Designing a nanobody against a DUF4440 domain-containing protein

A glutamine sits in a loop of the target, a bacterial DUF4440 domain-containing protein, offering an amide that can both donate and accept hydrogen bonds. Nearby helices present leucines, a tyrosine, an arginine and more glutamines. All structures and binding outcomes described here are computed predictions, not measurements.

Target sequence: MHSDTVKQQLIQLEQLLVQPATRLSAELLNRYLADDFYEIGASGRCFGKADVLERQPTEAPPVITQQDFECRVLADGLAQLTYRATIQRADDNSPSYSVRSSLYRFDGEKWQMVFHQGTACNPF

Starting nanobody: EVQLVESGGGLVQPGRSLTLSCAASGFTSSFKAVGWYRQAPGKQRELVAAIIFGEIVYADSVKGRFTISRDNAKNSIYLQMNSLRPEDTALYYCAAFNLDPGITYWGQGTQVTVSS

Structure prediction before any mutation:
Amino acid sequence: MHSDTVKQQLIQLEQLLVQPATRLSAELLNRYLADDFYEIGASGRCFGKADVLERQPTEAPPVITQQDFECRVLADGLAQLTYRATIQRADDNSPSYSVRSSLYRFDGEKWQMVFHQGTACNPF
Amino acid sequence: EVQLVESGGGLVQPGRSLTLSCAASGFTSSFKAVGWYRQAPGKQRELVAAIIFGEIVYADSVKGRFTISRDNAKNSIYLQMNSLRPEDTALYYCAAFNLDPGITYWGQGTQVTVSS
């Protein structure tokens, strides 16, 4: 299996996980987030899987644009995906810019996100 | 423009069956993820069934009673609903997950009412 195949799979998962419809479903989130999932937001706040599952969907979802994906296979069944993100929130007319890193682990059947971190950066 | 149009809803008695259909138009041949959601009055929209990267996921409340299927040649997504119960009463929405750009497309919904 080529690393480009892993890259494409992880890009698809990353793109799926930011969508509002995915966030409305505990079943999809449970499927694609590892039980030990951990996230460090660009603001420095930290979240676990339970925090993600408990988020209220009543807020207007942000518009997230993702670009410049790169993928590194770190070990058998472990890969890192990096990319740049632009986030436009409904109550803010200035987008925020960040660099993102996600770690994915293969469980023998599917890839799950184990870790996500955003770091604020200058506009690009 | 991607459009999703649901059909097949209606009023039925408990224990009966319905088939919902969702016709997709636009650049839809490559959707890797599609599904059916529902929203009952006063509740949040919830997943009913999805096909995600070729794998099928069902909500526990419908497993064994509902079947999702897809016909790529017709750009259509179906939900066969058997053994309908009053708690299945809801507005049913078709969803398609476009991954590049990352956009969820929704239909307008078709009402299913299960009542004596």

Numbering runs sequentially along each chain, not by an antibody scheme, and residues are the binder's unless marked as the target's. The loop glutamine, target Gln19, meets CDR3, the nanobody's third binding loop. CDR2 lies against the target's helices, while framework Tyr37 and Trp106 rest on target Ala21. Each mutant is made from the current lead, initially this starting design, and compared with it.

Problem: Leu99 in CDR3 lies against target Gln12, Gln15 and Leu16, and its backbone hydrogen bonds to that Gln15. Is complex formation predicted to be favoured or disfavoured by L99H?

Solution: Strongly disfavoured, and the mutant cannot be placed reliably on the target. A flat, polar imidazole probably substitutes poorly for leucine beside target Leu16.

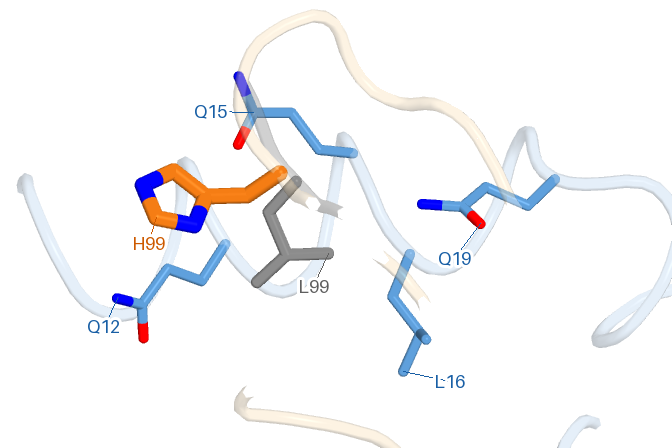
L99H overlaid on the earlier pose near target Gln12, Gln15, Leu16 and Gln19, with the old side chain gray, the new one orange and target residues blue. Dashes in these pictures mark polar contacts in a single prediction; the text goes by what most predictions agree on, which may be fewer bonds.

Problem: Ala33 in CDR1 grazes target Leu16, which Leu99 also contacts. Thr104 in CDR3 hydrogen bonds to target Gln19 and touches target Ala21. Would the modelled nanobody bind better or worse after A33S+L99V+T104I?

Solution: Much worse, by prediction, with no dependable binding position. Shortening residue 99 or losing the threonine hydroxyl could be responsible, but the replacements cannot be judged separately.

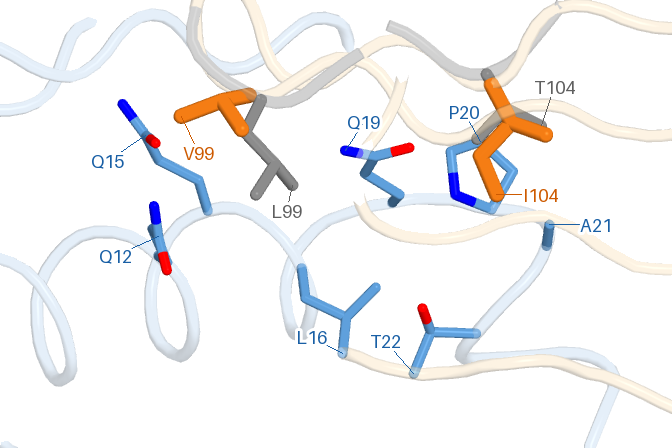
L99V and T104I overlaid on the earlier pose, near target Gln15, Leu16, Gln19 and Ala21.

Problem: In CDR3, Phe97 rests on target Leu16, Gln19 and Ala21, while Gly102 and Ile103 skim target Gln19. Could F97E+G102N+I103H weaken the predicted interaction?

Solution: Yes, it is expected to weaken it greatly, and no trustworthy arrangement emerges. Burying a glutamate beside leucine and alanine is a plausible cost, though the other replacements may contribute.

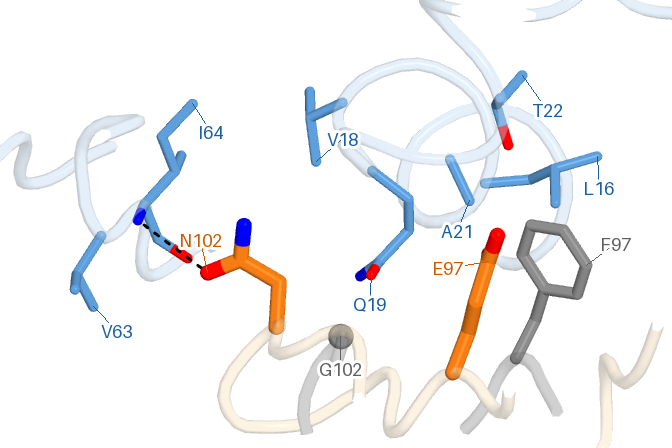
F97E and G102N, with target residues including Leu16, Gln19 and Ala21.

Problem: Phe97 still covers target Leu16, Gln19 and Ala21. Is complex formation predicted to be favoured or disfavoured by F97M?

Solution: Favoured, and this mutant becomes the current lead. Met97 contacts target Gln19 and Ala21, while both it and Leu99 lose contact with target Leu16. A flexible hydrophobic chain may fit beside the loop more comfortably than a rigid ring.

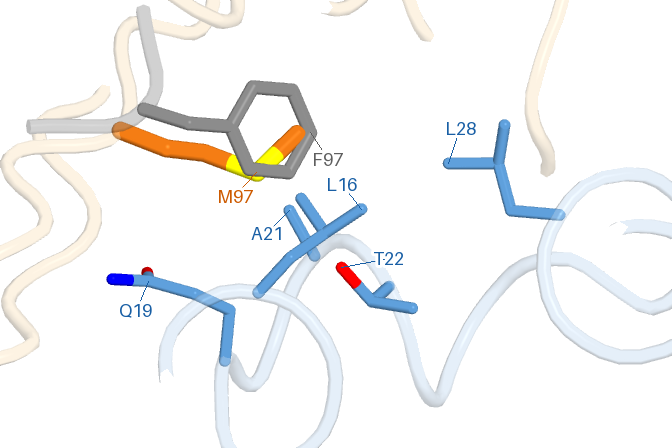
F97M among target Leu16, Gln19, Ala21, Thr22 and Leu28.

Problem: Ser30 in CDR1 has no consistent contact with the target. Would the modelled nanobody bind better or worse after S30R?

Solution: Neither; predicted binding is similar, and the replacement is not kept. Arg30 finds no partner either, presumably because it lies outside the interface.

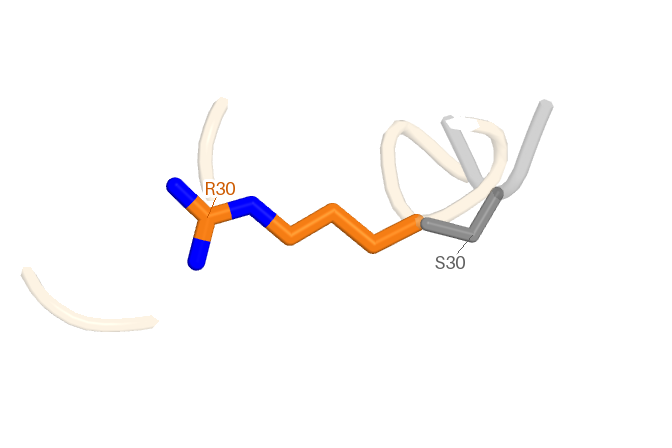
S30R, with no target residue near enough to draw.

Problem: Glu55 in CDR2 forms a salt bridge with target Arg31. Thr104 hydrogen bonds to target Gln19 and touches target Pro20 and Ala21. Could E55Y+T104L weaken the predicted interaction?

Solution: Yes, a large loss is expected, and the binding position becomes uncertain. Tyrosine lacks the charge and leucine the hydroxyl, so either missing polar interaction might explain it.

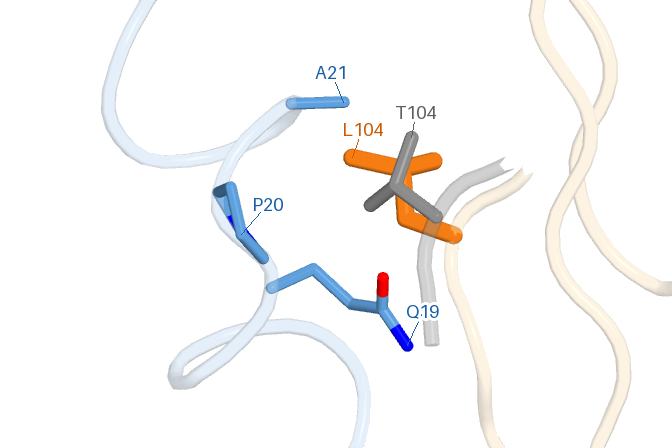
T104L overlaid on the earlier pose beside target Gln19, Pro20 and Ala21.

Problem: Met97 lies against target Gln19 and Ala21, and Leu99 against target Gln15. Is complex formation predicted to be favoured or disfavoured by M97D+L99N?

Solution: Heavily disfavoured, with no reliable placement. Both new side chains are short and polar, and probably gain too little here to repay the cost of shedding water.

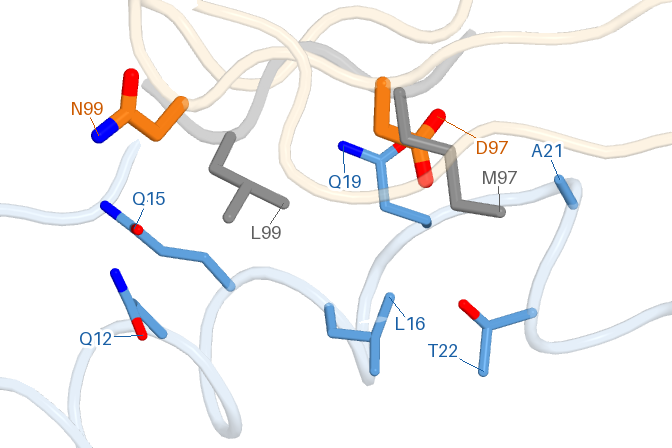
M97D and L99N overlaid on the earlier pose near target Gln15, Leu16, Gln19 and Ala21.

Problem: Leu99 contacts target Gln15, which Asp100 only brushes, and Thr104 hydrogen bonds to target Gln19. Would the modelled nanobody bind better or worse after L99T+D100P+T104V?

Solution: Worse, the prediction suggests. Thr99 touches target Gln12 and hydrogen bonds to target Gln15, while Pro100 stays marginal. Val104 merely leans on target Gln19, and the Asn98 backbone also loses its bond to that residue. The new contacts may not compensate for those lost at the target's loop.

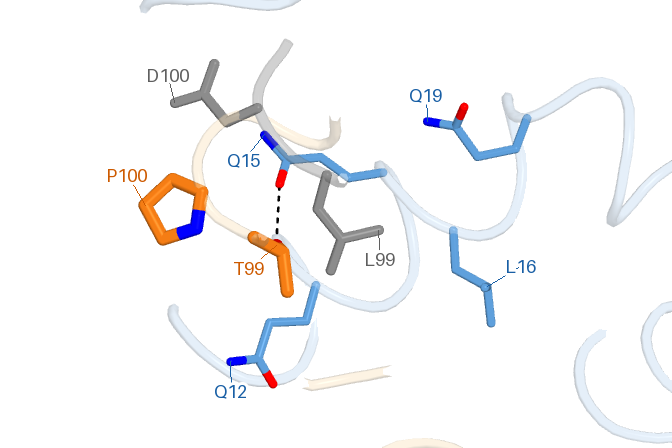
L99T and D100P with target Gln12, Gln15, Leu16 and Gln19.

Problem: Phe53 in CDR2 sits against target Gln12 and Leu16, and Thr104 against target Gln19, Pro20 and Ala21. Could F53Y+T104Q weaken the predicted interaction?

Solution: Yes, it is expected to weaken it severely, leaving no credible docked arrangement. The added tyrosine hydroxyl may be hard to bury, or glutamine may be too long to reproduce threonine's hydrogen bonding.

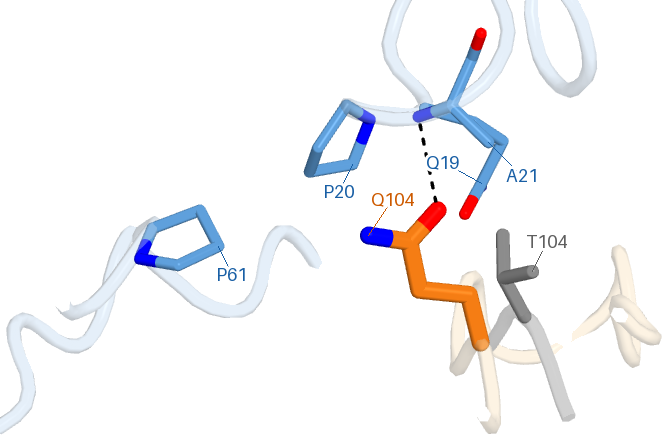
T104Q near target Gln19, Pro20, Ala21 and Pro61.

Problem: Glu55 pairs with target Arg31. Is complex formation predicted to be favoured or disfavoured by E55A?

Solution: Strongly disfavoured, and the mutant has no well-defined position. This lone replacement removes the carboxylate, suggesting that the salt bridge is an important anchor.

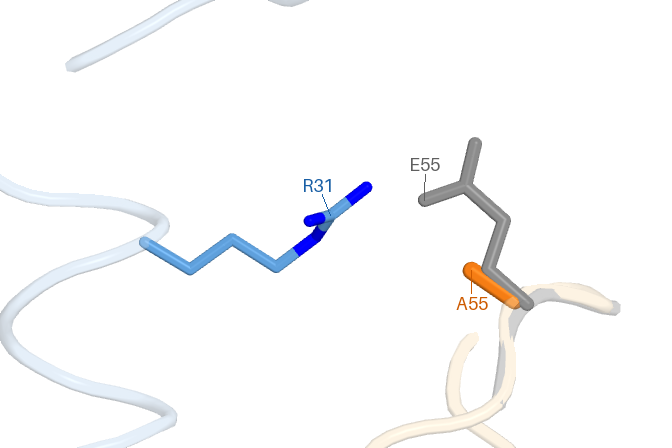
E55A overlaid on the earlier pose beside target Arg31.

Problem: Ile52 in CDR2 contacts target Leu16, Leu28 and Tyr32, Glu55 pairs with target Arg31, and Asp100 grazes target Gln15. Would the modelled nanobody bind better or worse after I52P+E55D+D100P?

Solution: Better, by prediction, and all three replacements enter the current lead. Pro52 rests on target Leu28 and Tyr32, Asp55 keeps the salt bridge while nestling against target Arg31, and Pro100 remains peripheral. Lys32 now reaches target Gln12, and Phe53 reaches target Leu13, though some other contacts go. The prolines may stiffen their loops and the shorter acid may fit more snugly, but no single replacement can be credited.

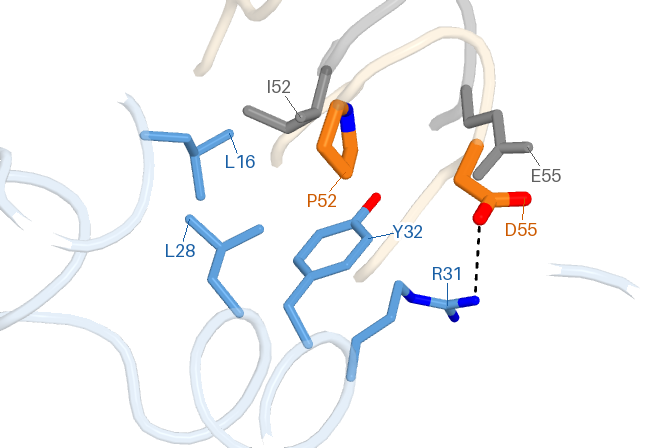
I52P and E55D with target Leu16, Leu28, Arg31 and Tyr32.

Problem: Ile103 makes only glancing contact with target Gln19. Could I103K weaken the predicted interaction?

Solution: Yes, a large loss is expected. Lys103 touches the target just as lightly, so its own contacts do not explain the result. Elsewhere, Lys32, Tyr37 and Phe53 lose target Gln12, Leu24 and Tyr32 respectively. Isoleucine may help shape CDR3 and so influence how the whole nanobody sits.

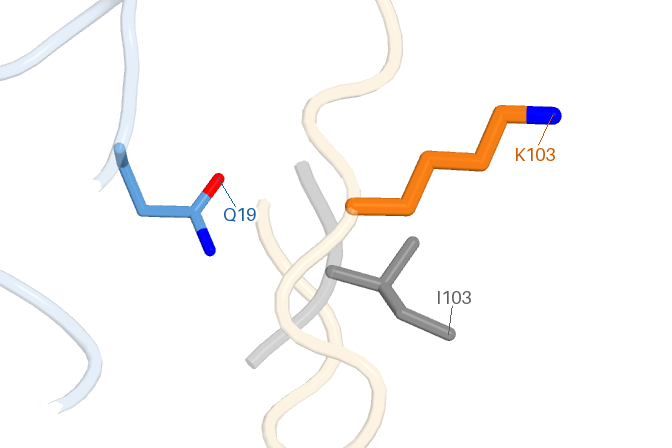
I103K beside target Gln19.

Problem: Ala33 scarcely reaches target Leu16, and Asn98 in CDR3 now has no persistent target contact. Is complex formation predicted to be favoured or disfavoured by A33V+N98D?

Solution: Favoured, and both replacements join the current lead. Val33 presses against target Leu16, Asp98 has no regular partner on the target, and Tyr37 gains a hydrogen bond to target Ser25. Valine plausibly fills a small hydrophobic gap, although an indirect effect of Asp98 remains possible.

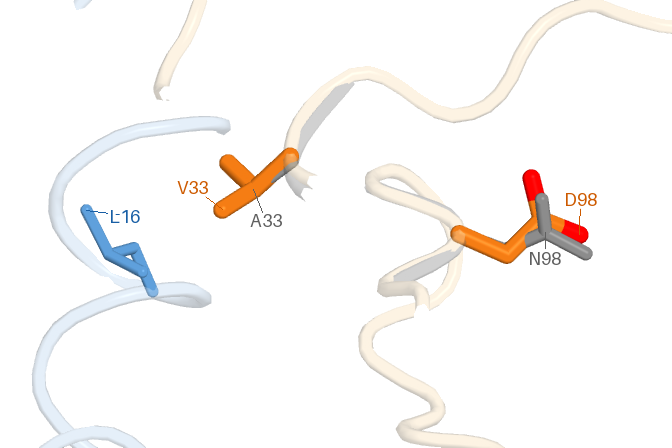
A33V and N98D with target Leu16.

Problem: Pro52 rests on target Leu28 and Tyr32, and the Gly102 backbone now hydrogen bonds to target Gln19. Would the modelled nanobody bind better or worse after P52V+G102L?

Solution: Worse, according to the prediction. Val52 retains only target Tyr32. Leu102 spreads over target Gln15, Val18, Ile64 and Gln66 but loses the backbone bond. The added surface seems not to offset the changes in how the loops sit.

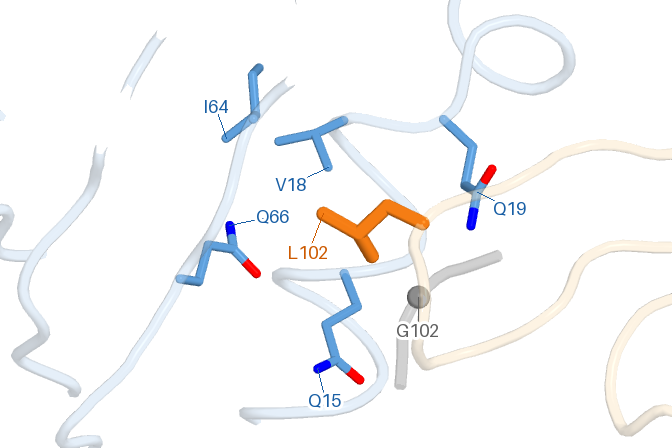
G102L among target Gln15, Val18, Gln19, Ile64 and Gln66.

Problem: Phe53 contacts target Gln12, Leu13, Leu16 and Tyr32. Tyr58 in CDR2 skims target Glu27, and Gly102 bonds to target Gln19. Could F53Y+Y58D+G102S weaken the predicted interaction?

Solution: Yes, it is expected to weaken it greatly. Tyr53 hydrogen bonds to the backbone of target Gln12 but leaves its hydrophobic neighbours. Ser102 trades target Gln19 for target Val18 and Ile64, bonding to the latter's backbone, while Asp58 brings a like charge near target Glu27. Any of these could outweigh the new hydrogen bonds.

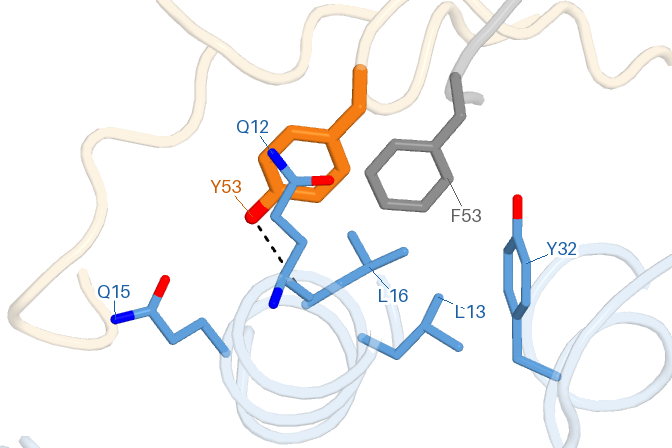
F53Y with target Gln12, Leu13, Gln15, Leu16 and Tyr32.

Problem: Gly102 meets target Gln19 through a backbone hydrogen bond. Is complex formation predicted to be favoured or disfavoured by G102V alone?

Solution: Strongly disfavoured. Val102 touches target Val18 and Gln19 without that bond, and Tyr37 loses its bond to target Ser25, although the Asp98 backbone gains one to target Gln19. Glycine probably allows a loop shape that residues with side chains adopt less easily.

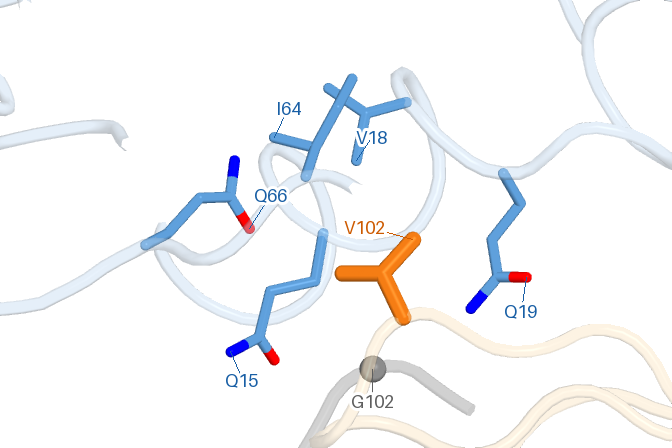
G102V near target Gln15, Val18, Gln19, Ile64 and Gln66.

Problem: Lys32 in CDR1 touches target Gln12, Phe53 spans target Gln12, Leu13, Leu16 and Tyr32, and Thr104 hydrogen bonds to target Gln19. Would the modelled nanobody bind better or worse after K32R+F53L+T104V?

Solution: Much worse, as computed. Arg32 gains a hydrogen bond to target Gln12, but Leu53 misses target Leu16 and Tyr32, and Val104 lies on target Gln19 and Ala21 without bonding. Losing the ring, the hydroxyl or both is the likely cost.

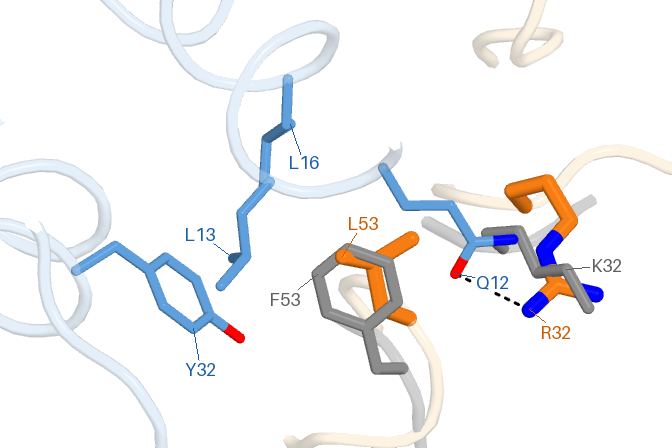
K32R and F53L with target Gln12, Leu13, Leu16 and Tyr32.

Problem: Ala59 in CDR2 brushes target Glu27, Leu99 lies on target Gln12, Gln15 and Leu16, and Gly102 bonds to target Gln19. Could A59H+L99I+G102F weaken the predicted interaction?

Solution: Yes, a steep drop is expected. His59 reaches target Glu27, and Phe102 exchanges the backbone bond for contact with target Gln15 and Gln66. Ile99 loses its hold on the target. Its different branching, or the bulk at 102, may displace CDR3.

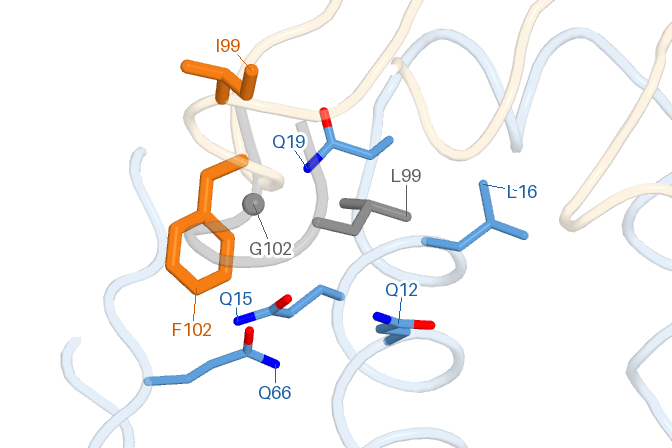
L99I and G102F near target Gln12, Gln15, Leu16, Gln19 and Gln66.

The best design overall carries A33V+I52P+E55D+F97M+N98D+D100P. It is predicted to bind far better than the starting nanobody, with a confidently modelled interface.

Final sequence: EVQLVESGGGLVQPGRSLTLSCAASGFTSSFKVVGWYRQAPGKQRELVAAIPFGDIVYADSVKGRFTISRDNAKNSIYLQMNSLRPEDTALYYCAAMDLPPGITYWGQGTQVTVSS

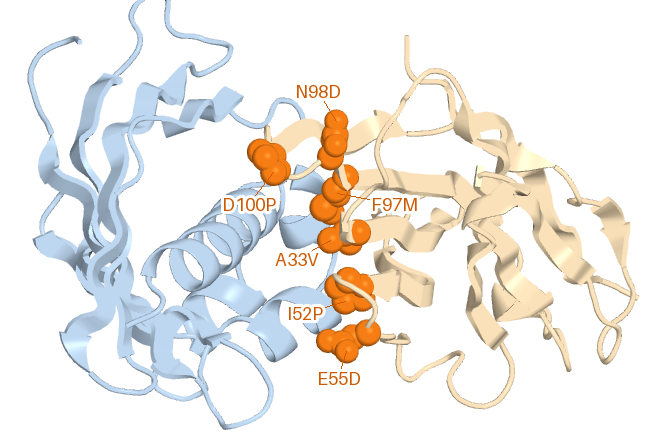
The whole final complex, with the target pale blue, the binder pale orange and side chains that differ from the start as orange spheres.

For this target, the predictions favour hydrophobic cover over its helices: Val33 on target Leu16, Pro52 on target Leu28 and Tyr32, and Phe53 across target Leu13, Leu16 and Tyr32. CDR3 completes the cover with flexible methionine at 97 and leucine at 99, while framework Tyr37 and Trp106 hold target Ala21. They also favour polar anchors, namely an acid at 55 for target Arg31, and the Gly102 backbone and Thr104 hydroxyl for target Gln19. Lone replacements support the importance of positions 55, 97, 99, 102 and 103, whereas the preferences at 33, 52, 53 and 104 are inferred from combined changes.

The predictions argue against acids at 97, polar or beta-branched residues at 99, removing the charge at 55, and replacing Phe53 or Thr104. They likewise disfavour lysine at 103 and every side chain tried at 102, even those that reach more of the target.